# Shaping a minibinder for a nuclear transport factor 2 family protein

Our target is a bacterial protein of the nuclear transport factor 2 family. The site we are looking at is built mostly from strands and loops, with a short stretch of helix. Our binder is a miniprotein of 68 residues.

Here is the target: MPDTTNTKSDLEILTQLNADFLASVQNGDVRRFEQILAEDFMASLPDFLLRDKKQFLDMMAAPRPFGELKADDVRIRLLGDFAIIHAHMTFRTADGVRRQGRYTDDWQRRDGKWLCVAANTFWEP

And here is the starting binder: MKKYTKRQLELYEKYRKRIMGYSLEEVFFGGPEFNKFLKEFAKEAEMDVEEAYDLIFEKYAKERRRQQ

On the target's strands we find M89, F91, R99 and W123, while its loops supply P46, D47 and D95. All the structures and binding effects we discuss are computed predictions, and experiments might tell a different story.

Each candidate makes one or more replacements in the best binder so far, which we call the working design. We begin with a binder that cannot be placed on the target with any confidence.

## 1. Candidate L24F+F28W+A61L

Predicted affinity for the L24F+F28W+A61L variant goes up sharply, and we now have a definite pose. On the binder's second helix, F24 rests against target L45, P46 and D47. Binder W28 meets target P46, M89, F91 and W123, and its backbone hydrogen-bonds to R99. From the fourth helix, L61 reaches target D47 and W123.

Larger hydrophobic side chains plausibly cover this mostly nonpolar surface better, though we cannot divide the credit. All three enter the working design.

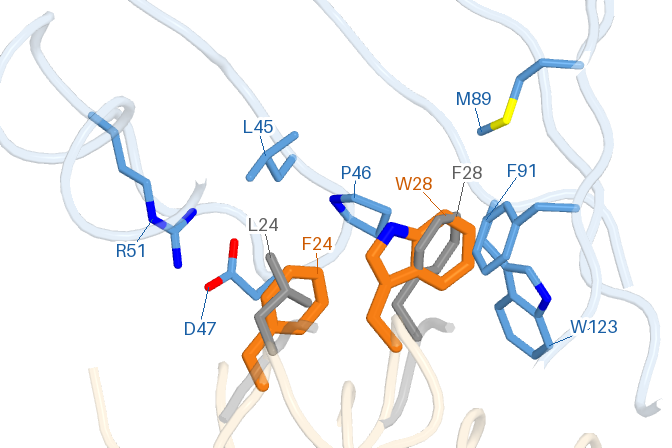
F28W and L24F are shown near target L45, P46, D47, M89, F91 and W123, with old side chains gray, new ones orange and target residues blue. Throughout, dashed lines are the polar contacts of just the one model drawn; only those that persist from model to model count as bonds in the text.

## 2. Candidate F24I

Carrying F24I, the binder forms a far weaker predicted interaction than the working design does. The phenylalanine lies against target L45, P46 and D47, but with isoleucine no reliable pose emerges. Both are hydrophobic, so shape seems to matter: a short, branched side chain probably cannot stand in for a flat ring. We keep F24.

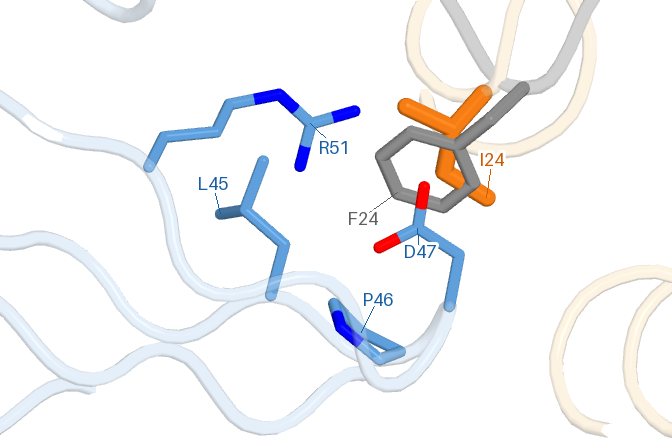
F24I is shown beside target L45, P46, D47 and R51.

## 3. Candidate W28E+R65E

The computed outcome of W28E+R65E is a large loss of binding. In the working design, W28 sits among target P46, M89, F91 and W123, and R65, on the fourth helix, leans on target F48. With the glutamates, the placement becomes uncertain. Burying a charge in place of tryptophan is a likely cost, although either replacement could contribute.

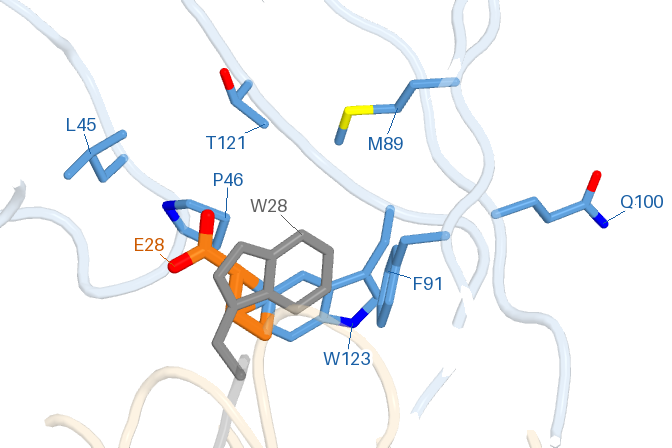
W28E is shown among target P46, M89, F91 and W123.

## 4. Candidate F24Y+F57V

Following F24Y+F57V, this binder is expected to bind much more weakly, and it has no dependable pose. Tyrosine adds a hydroxyl to the ring that meets target L45, P46 and D47. Valine removes the fourth-helix ring that touches target W123. An unsatisfied polar group or the missing aromatic surface could each account for the result.

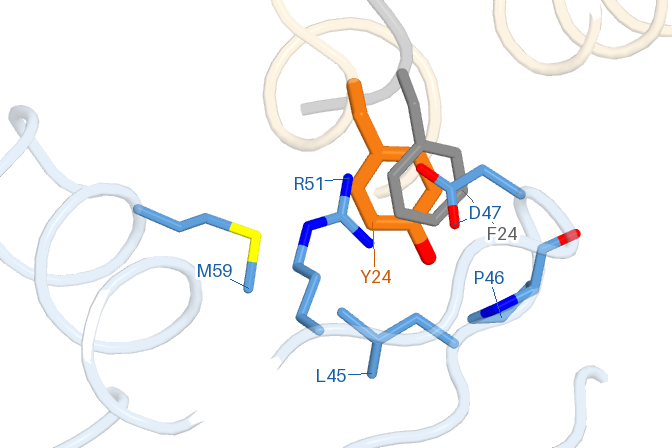
F24Y is shown with target L45, P46, D47, R51 and M59.

## 5. Candidate E25D+Y53F+F57Y

According to the prediction, E25D+Y53F+F57Y binds far worse than the working design. These are conservative replacements, yet confidence in the complex collapses. Aspartate shortens the second-helix side chain touching target M59. On the fourth helix, Y53 gives up the hydroxyl that presumably makes its hydrogen bond to target R99, while F57 acquires one beside target W123. We cannot tell which matters most.

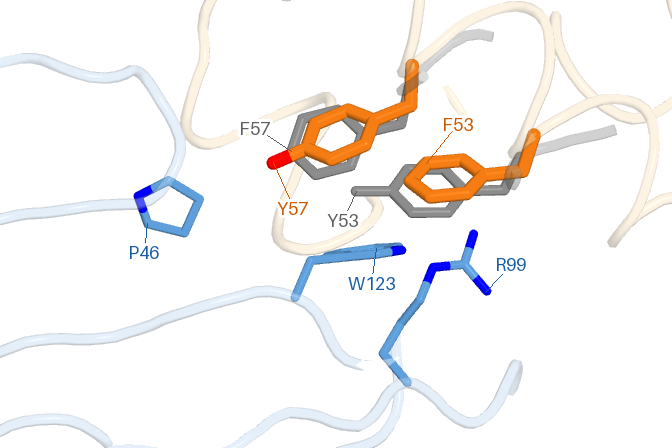
Y53F and F57Y are shown near target P46, R99 and W123.

## 6. Candidate E25F

Set against the working design, E25F falls far short in predicted binding. Binder E25 touches target M59, and you might think a methionine would welcome a phenylalanine. Instead, we get no convincing pose. The ring may be too bulky here, but the contact alone does not explain the loss.

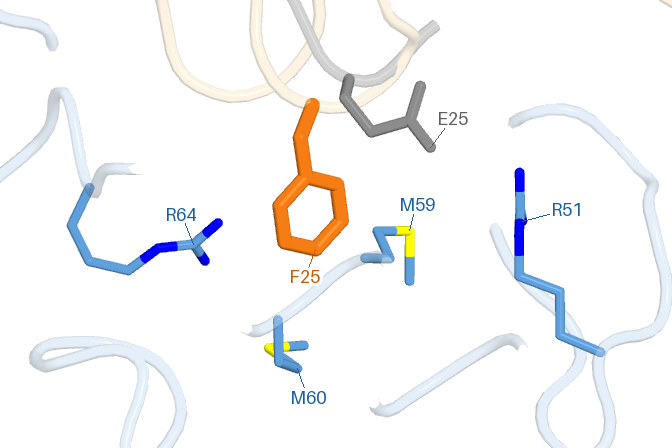
E25F is shown with target R51, M59, M60 and R64.

## 7. Candidate F24Y+V27D+E50P

Predicted affinity for F24Y+V27D+E50P drops steeply, leaving the binder's position unresolved. Tyrosine again alters the ring beside target P46. Aspartate puts a charge at binder position 27, whose backbone bonds to target R99. Proline removes the E50 side chain, which hydrogen-bonds to the backbone of target R98, and may also disturb the fourth helix. Any of these could be responsible.

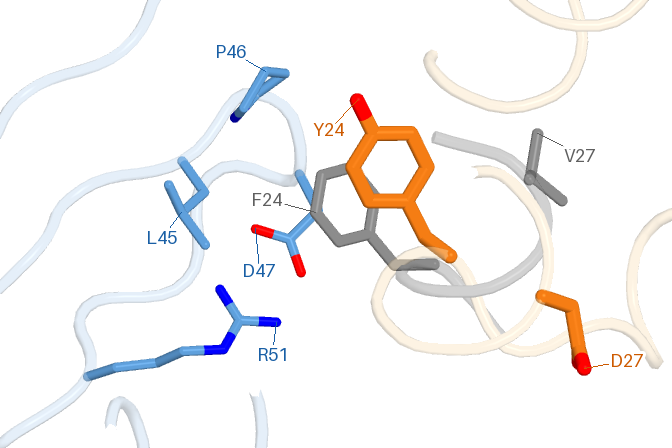
F24Y and V27D are laid onto the earlier design's pose, near target L45, P46, D47 and R51.

## 8. Candidate V27A+K62R

With V27A+K62R, the modelled interaction is stronger than that of the working design. On the second helix, A27 keeps valine's backbone hydrogen bond to target R99. Position 62, on the fourth helix, has no lasting target contact as either lysine or arginine. Elsewhere, binder L61 picks up target P46.

Perhaps the helices settle a little differently, but neither replacement's own contacts explain the gain. We carry both forward.

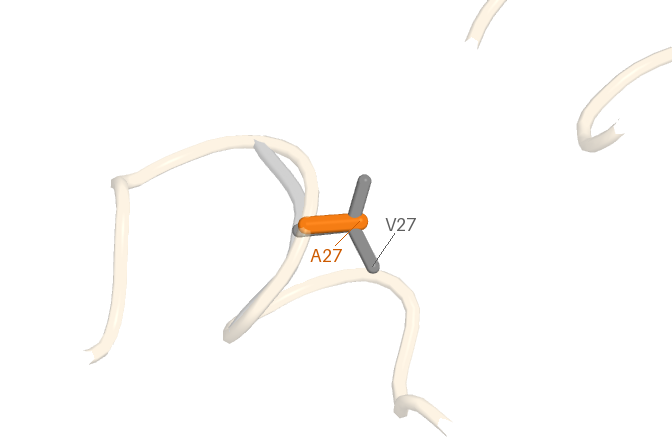
V27A is shown, with no target residue close enough to draw.

## 9. Candidate R64L

R64L brings a predicted gain in binding. The arginine, late in the fourth helix, has no consistent partner on the target, whereas leucine settles against target D47. Since leucine cannot pair with a charge, the benefit probably comes from added close packing against this loop. L64 joins the working design.

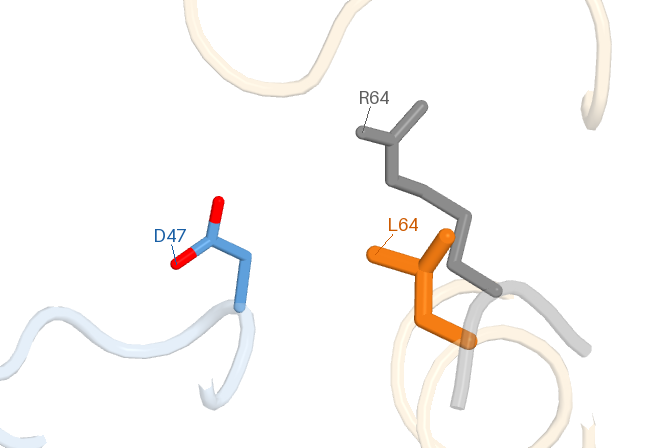
R64L is shown beside target D47.

## 10. Candidate F24H+E25M

After F24H+E25M, the binder is predicted to hold the target much more weakly, with no trustworthy pose. Histidine offers target L45, P46 and D47 a smaller, more polar ring, and methionine removes the charge next to target M59. This fits a preference for phenylalanine at binder position 24, though we cannot separate the two effects.

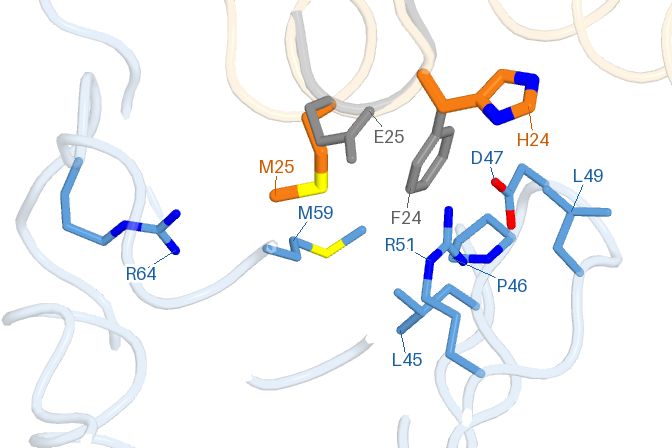
F24H and E25M are laid onto the earlier design's pose, near target L45, P46, D47 and M59.

## 11. Candidate Y53D

The prediction has Y53D binding worse than the working design. Tyrosine hydrogen-bonds to target R99 and lies against both R99 and W123. Aspartate makes a salt bridge to R99 and touches target V97, while binder F57 also comes to meet R99.

But look at what is lost: binder V49, D54 and L61 part from target V97, W123 and F48, respectively. A new salt bridge apparently does not repay the packing that tyrosine supports, so Y53 stays.

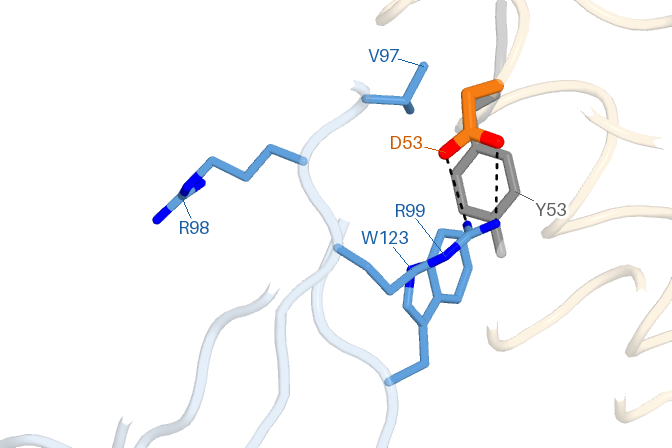
Y53D is shown with target V97, R98, R99 and W123.

## 12. Candidate D54G+L61M

In computed binding, D54G+L61M trails the working design by a wide margin, and its placement is unclear. Binder D54 normally touches target W123 and P125, and L61 by now meets target P46, F48 and W123. Glycine removes a side chain and may loosen the fourth helix, while flexible methionine may fit less snugly than leucine.

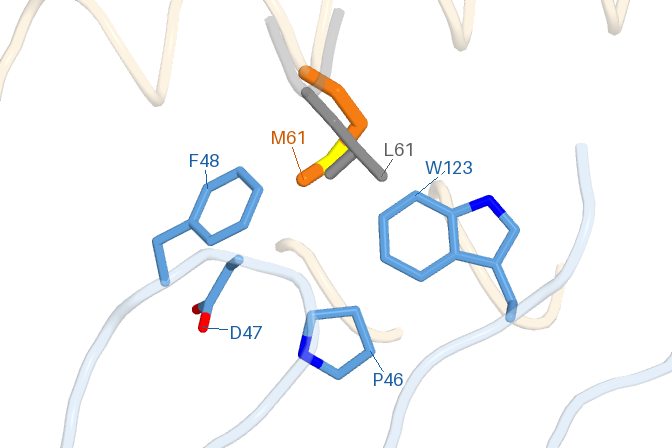
L61M is shown among target P46, D47, F48 and W123.

## 13. Candidate N35Y+Y53W+L61G

Predicted affinity for N35Y+Y53W+L61G goes down a long way, and no clear pose remains. Tyrosine enlarges the third-helix residue touching target D95. Tryptophan changes the size and hydrogen-bonding geometry of the ring at target R99. Glycine strips away the leucine facing target P46, F48 and W123. With such scattered changes, we cannot name one cause.

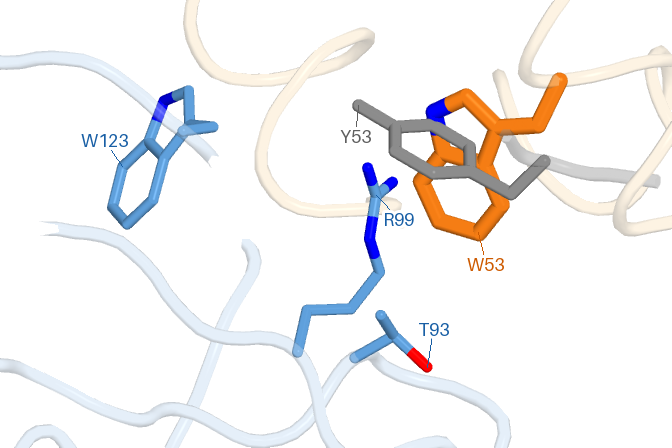
Y53W is shown near target T93, R99 and W123.

## 14. Candidate F57M

Carrying F57M, the binder makes a weaker modelled interaction than the working design. Methionine still touches target W123, as phenylalanine does. However, binder W28 loses its packing against target R99, and binder L61 loses target F48. The rigid ring may help seat the surrounding interface in a way a flexible chain cannot. We keep F57.

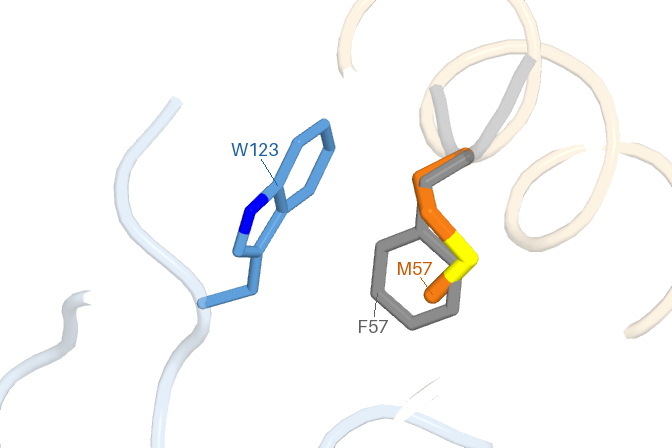
F57M is shown beside target W123.

## 15. Candidate E25I+A27V+L61A

The expected result of E25I+A27V+L61A is a large loss of binding, with the pose in doubt. Isoleucine puts a branched, nonpolar group by target M59, and alanine has little reach toward target P46, F48 and W123. Earlier working designs hold a pose with V27, backbone bond to target R99 included, so the other two replacements are likelier causes.

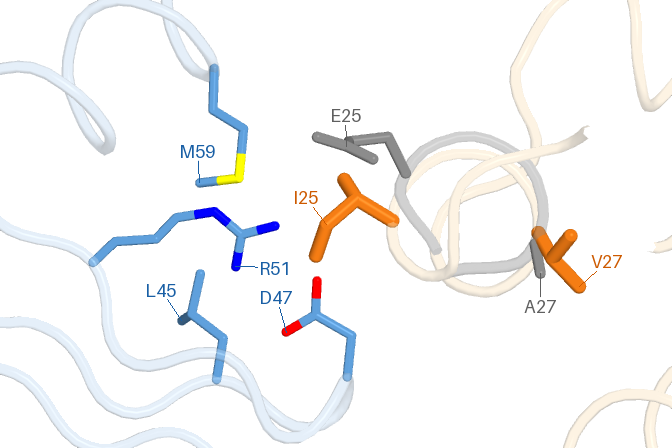
E25I and A27V are shown with target L45, D47, R51 and M59.

## 16. Candidate A27D

Following A27D, predicted binding is much weaker, and the binder cannot be reliably placed. Alanine bonds to target R99 through its backbone, which aspartate could do in principle. Since alanine and valine both support a pose, we might infer that a charge here is costly to shield from water, or unsettles the binder itself.

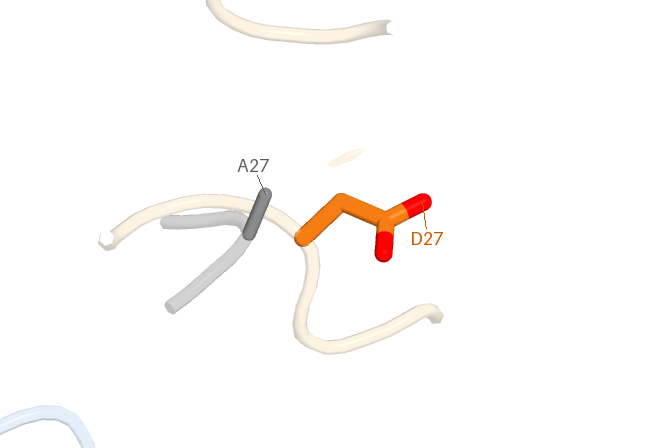
A27D is shown, with no target residue near enough to include.

## 17. Candidate L61K+Q68R

According to the prediction, L61K+Q68R binds far worse than the working design and finds no well-defined pose. Lysine brings a charge to the nonpolar patch of target P46, F48 and W123, which is probably unfavorable. But arginine also replaces the binder's terminal glutamine, which hydrogen-bonds to the backbone of target D47, so both may contribute.

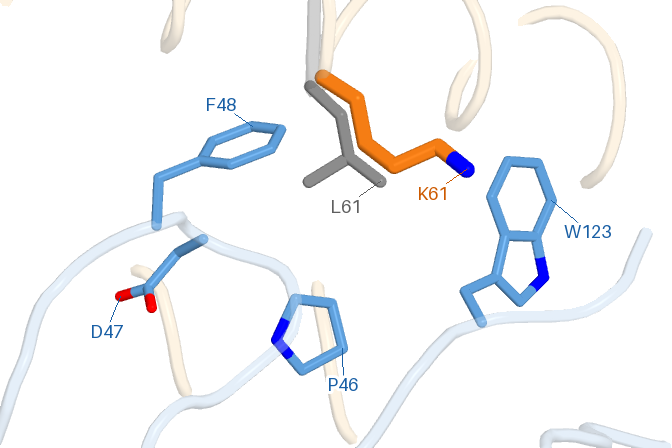
L61K is laid onto the earlier design's pose, among target P46, D47, F48 and W123.

## 18. Candidate K39E+E50M+E58N

Compared with the working design, K39E+E50M+E58N greatly underperforms in predicted binding, and the complex becomes uncertain. Binder K39, on the third helix, forms a salt bridge with target D95, so reversing its charge probably causes repulsion. Methionine cannot reproduce the hydrogen bond from binder E50 to the backbone of target R98, and asparagine shortens a side chain touching target W123. Their individual costs remain unknown.

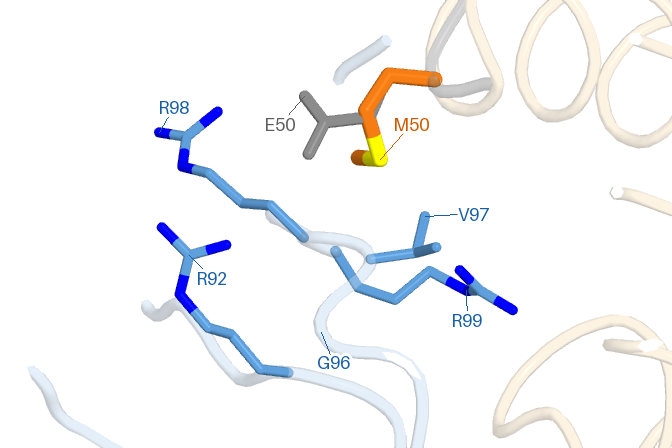
E50M is laid onto the earlier design's pose, near target V97, R98 and R99.

## What this target wants from a binder

The best design overall is candidate 9, carrying L24F+V27A+F28W+A61L+K62R+R64L. Its predicted binding is far better than that of the start, and its interface is modelled with confidence.

Here is its sequence: MKKYTKRQLELYEKYRKRIMGYSFEEAWFGGPEFNKFLKEFAKEAEMDVEEAYDLIFEKYLRELRRQQ

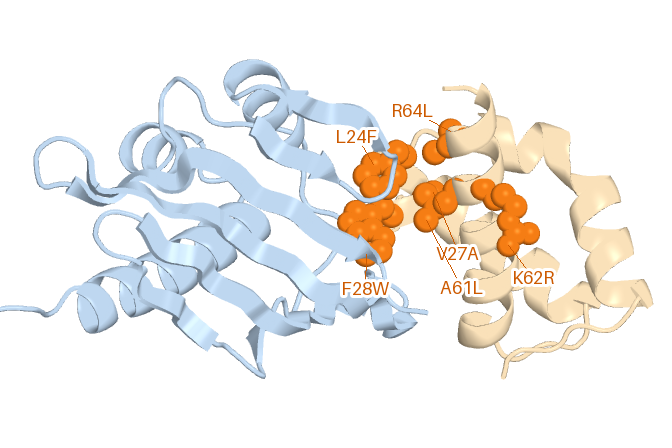
The whole final complex is shown with the target pale blue, the binder pale orange and the side chains that differ from the start as orange spheres.

So what do the predictions favor? On the binder's second helix, they favor a flat, nonpolar ring at 24, against target L45, P46 and D47, and a small, uncharged residue at 27. Tryptophan at 28 spans target P46, M89, F91 and W123, though we never change it alone. Glutamate remains the preferred choice at 25, and the untested F29 covers target M59, P65, F66 and F91.

On the fourth helix, they favor tyrosine at 53 to both bond and pack with target R99, phenylalanine at 57 against target W123, and leucine at 64 beside target D47. Leucine at 61 suits the patch of target P46, F48 and W123, although that evidence comes from combined replacements. The same caution applies to the polar links from binder K39, E50 and Q68 to target D95, R98 and D47, respectively.

The predictions argue most directly against removing the rings at binder positions 24, 53 and 57, placing aspartate at 27, or placing phenylalanine at 25. Less directly, they discourage charges at 28 and 61 and very small residues at 61. Overall, they favor closely fitted aromatic and leucine side chains, with the surrounding polar contacts left intact.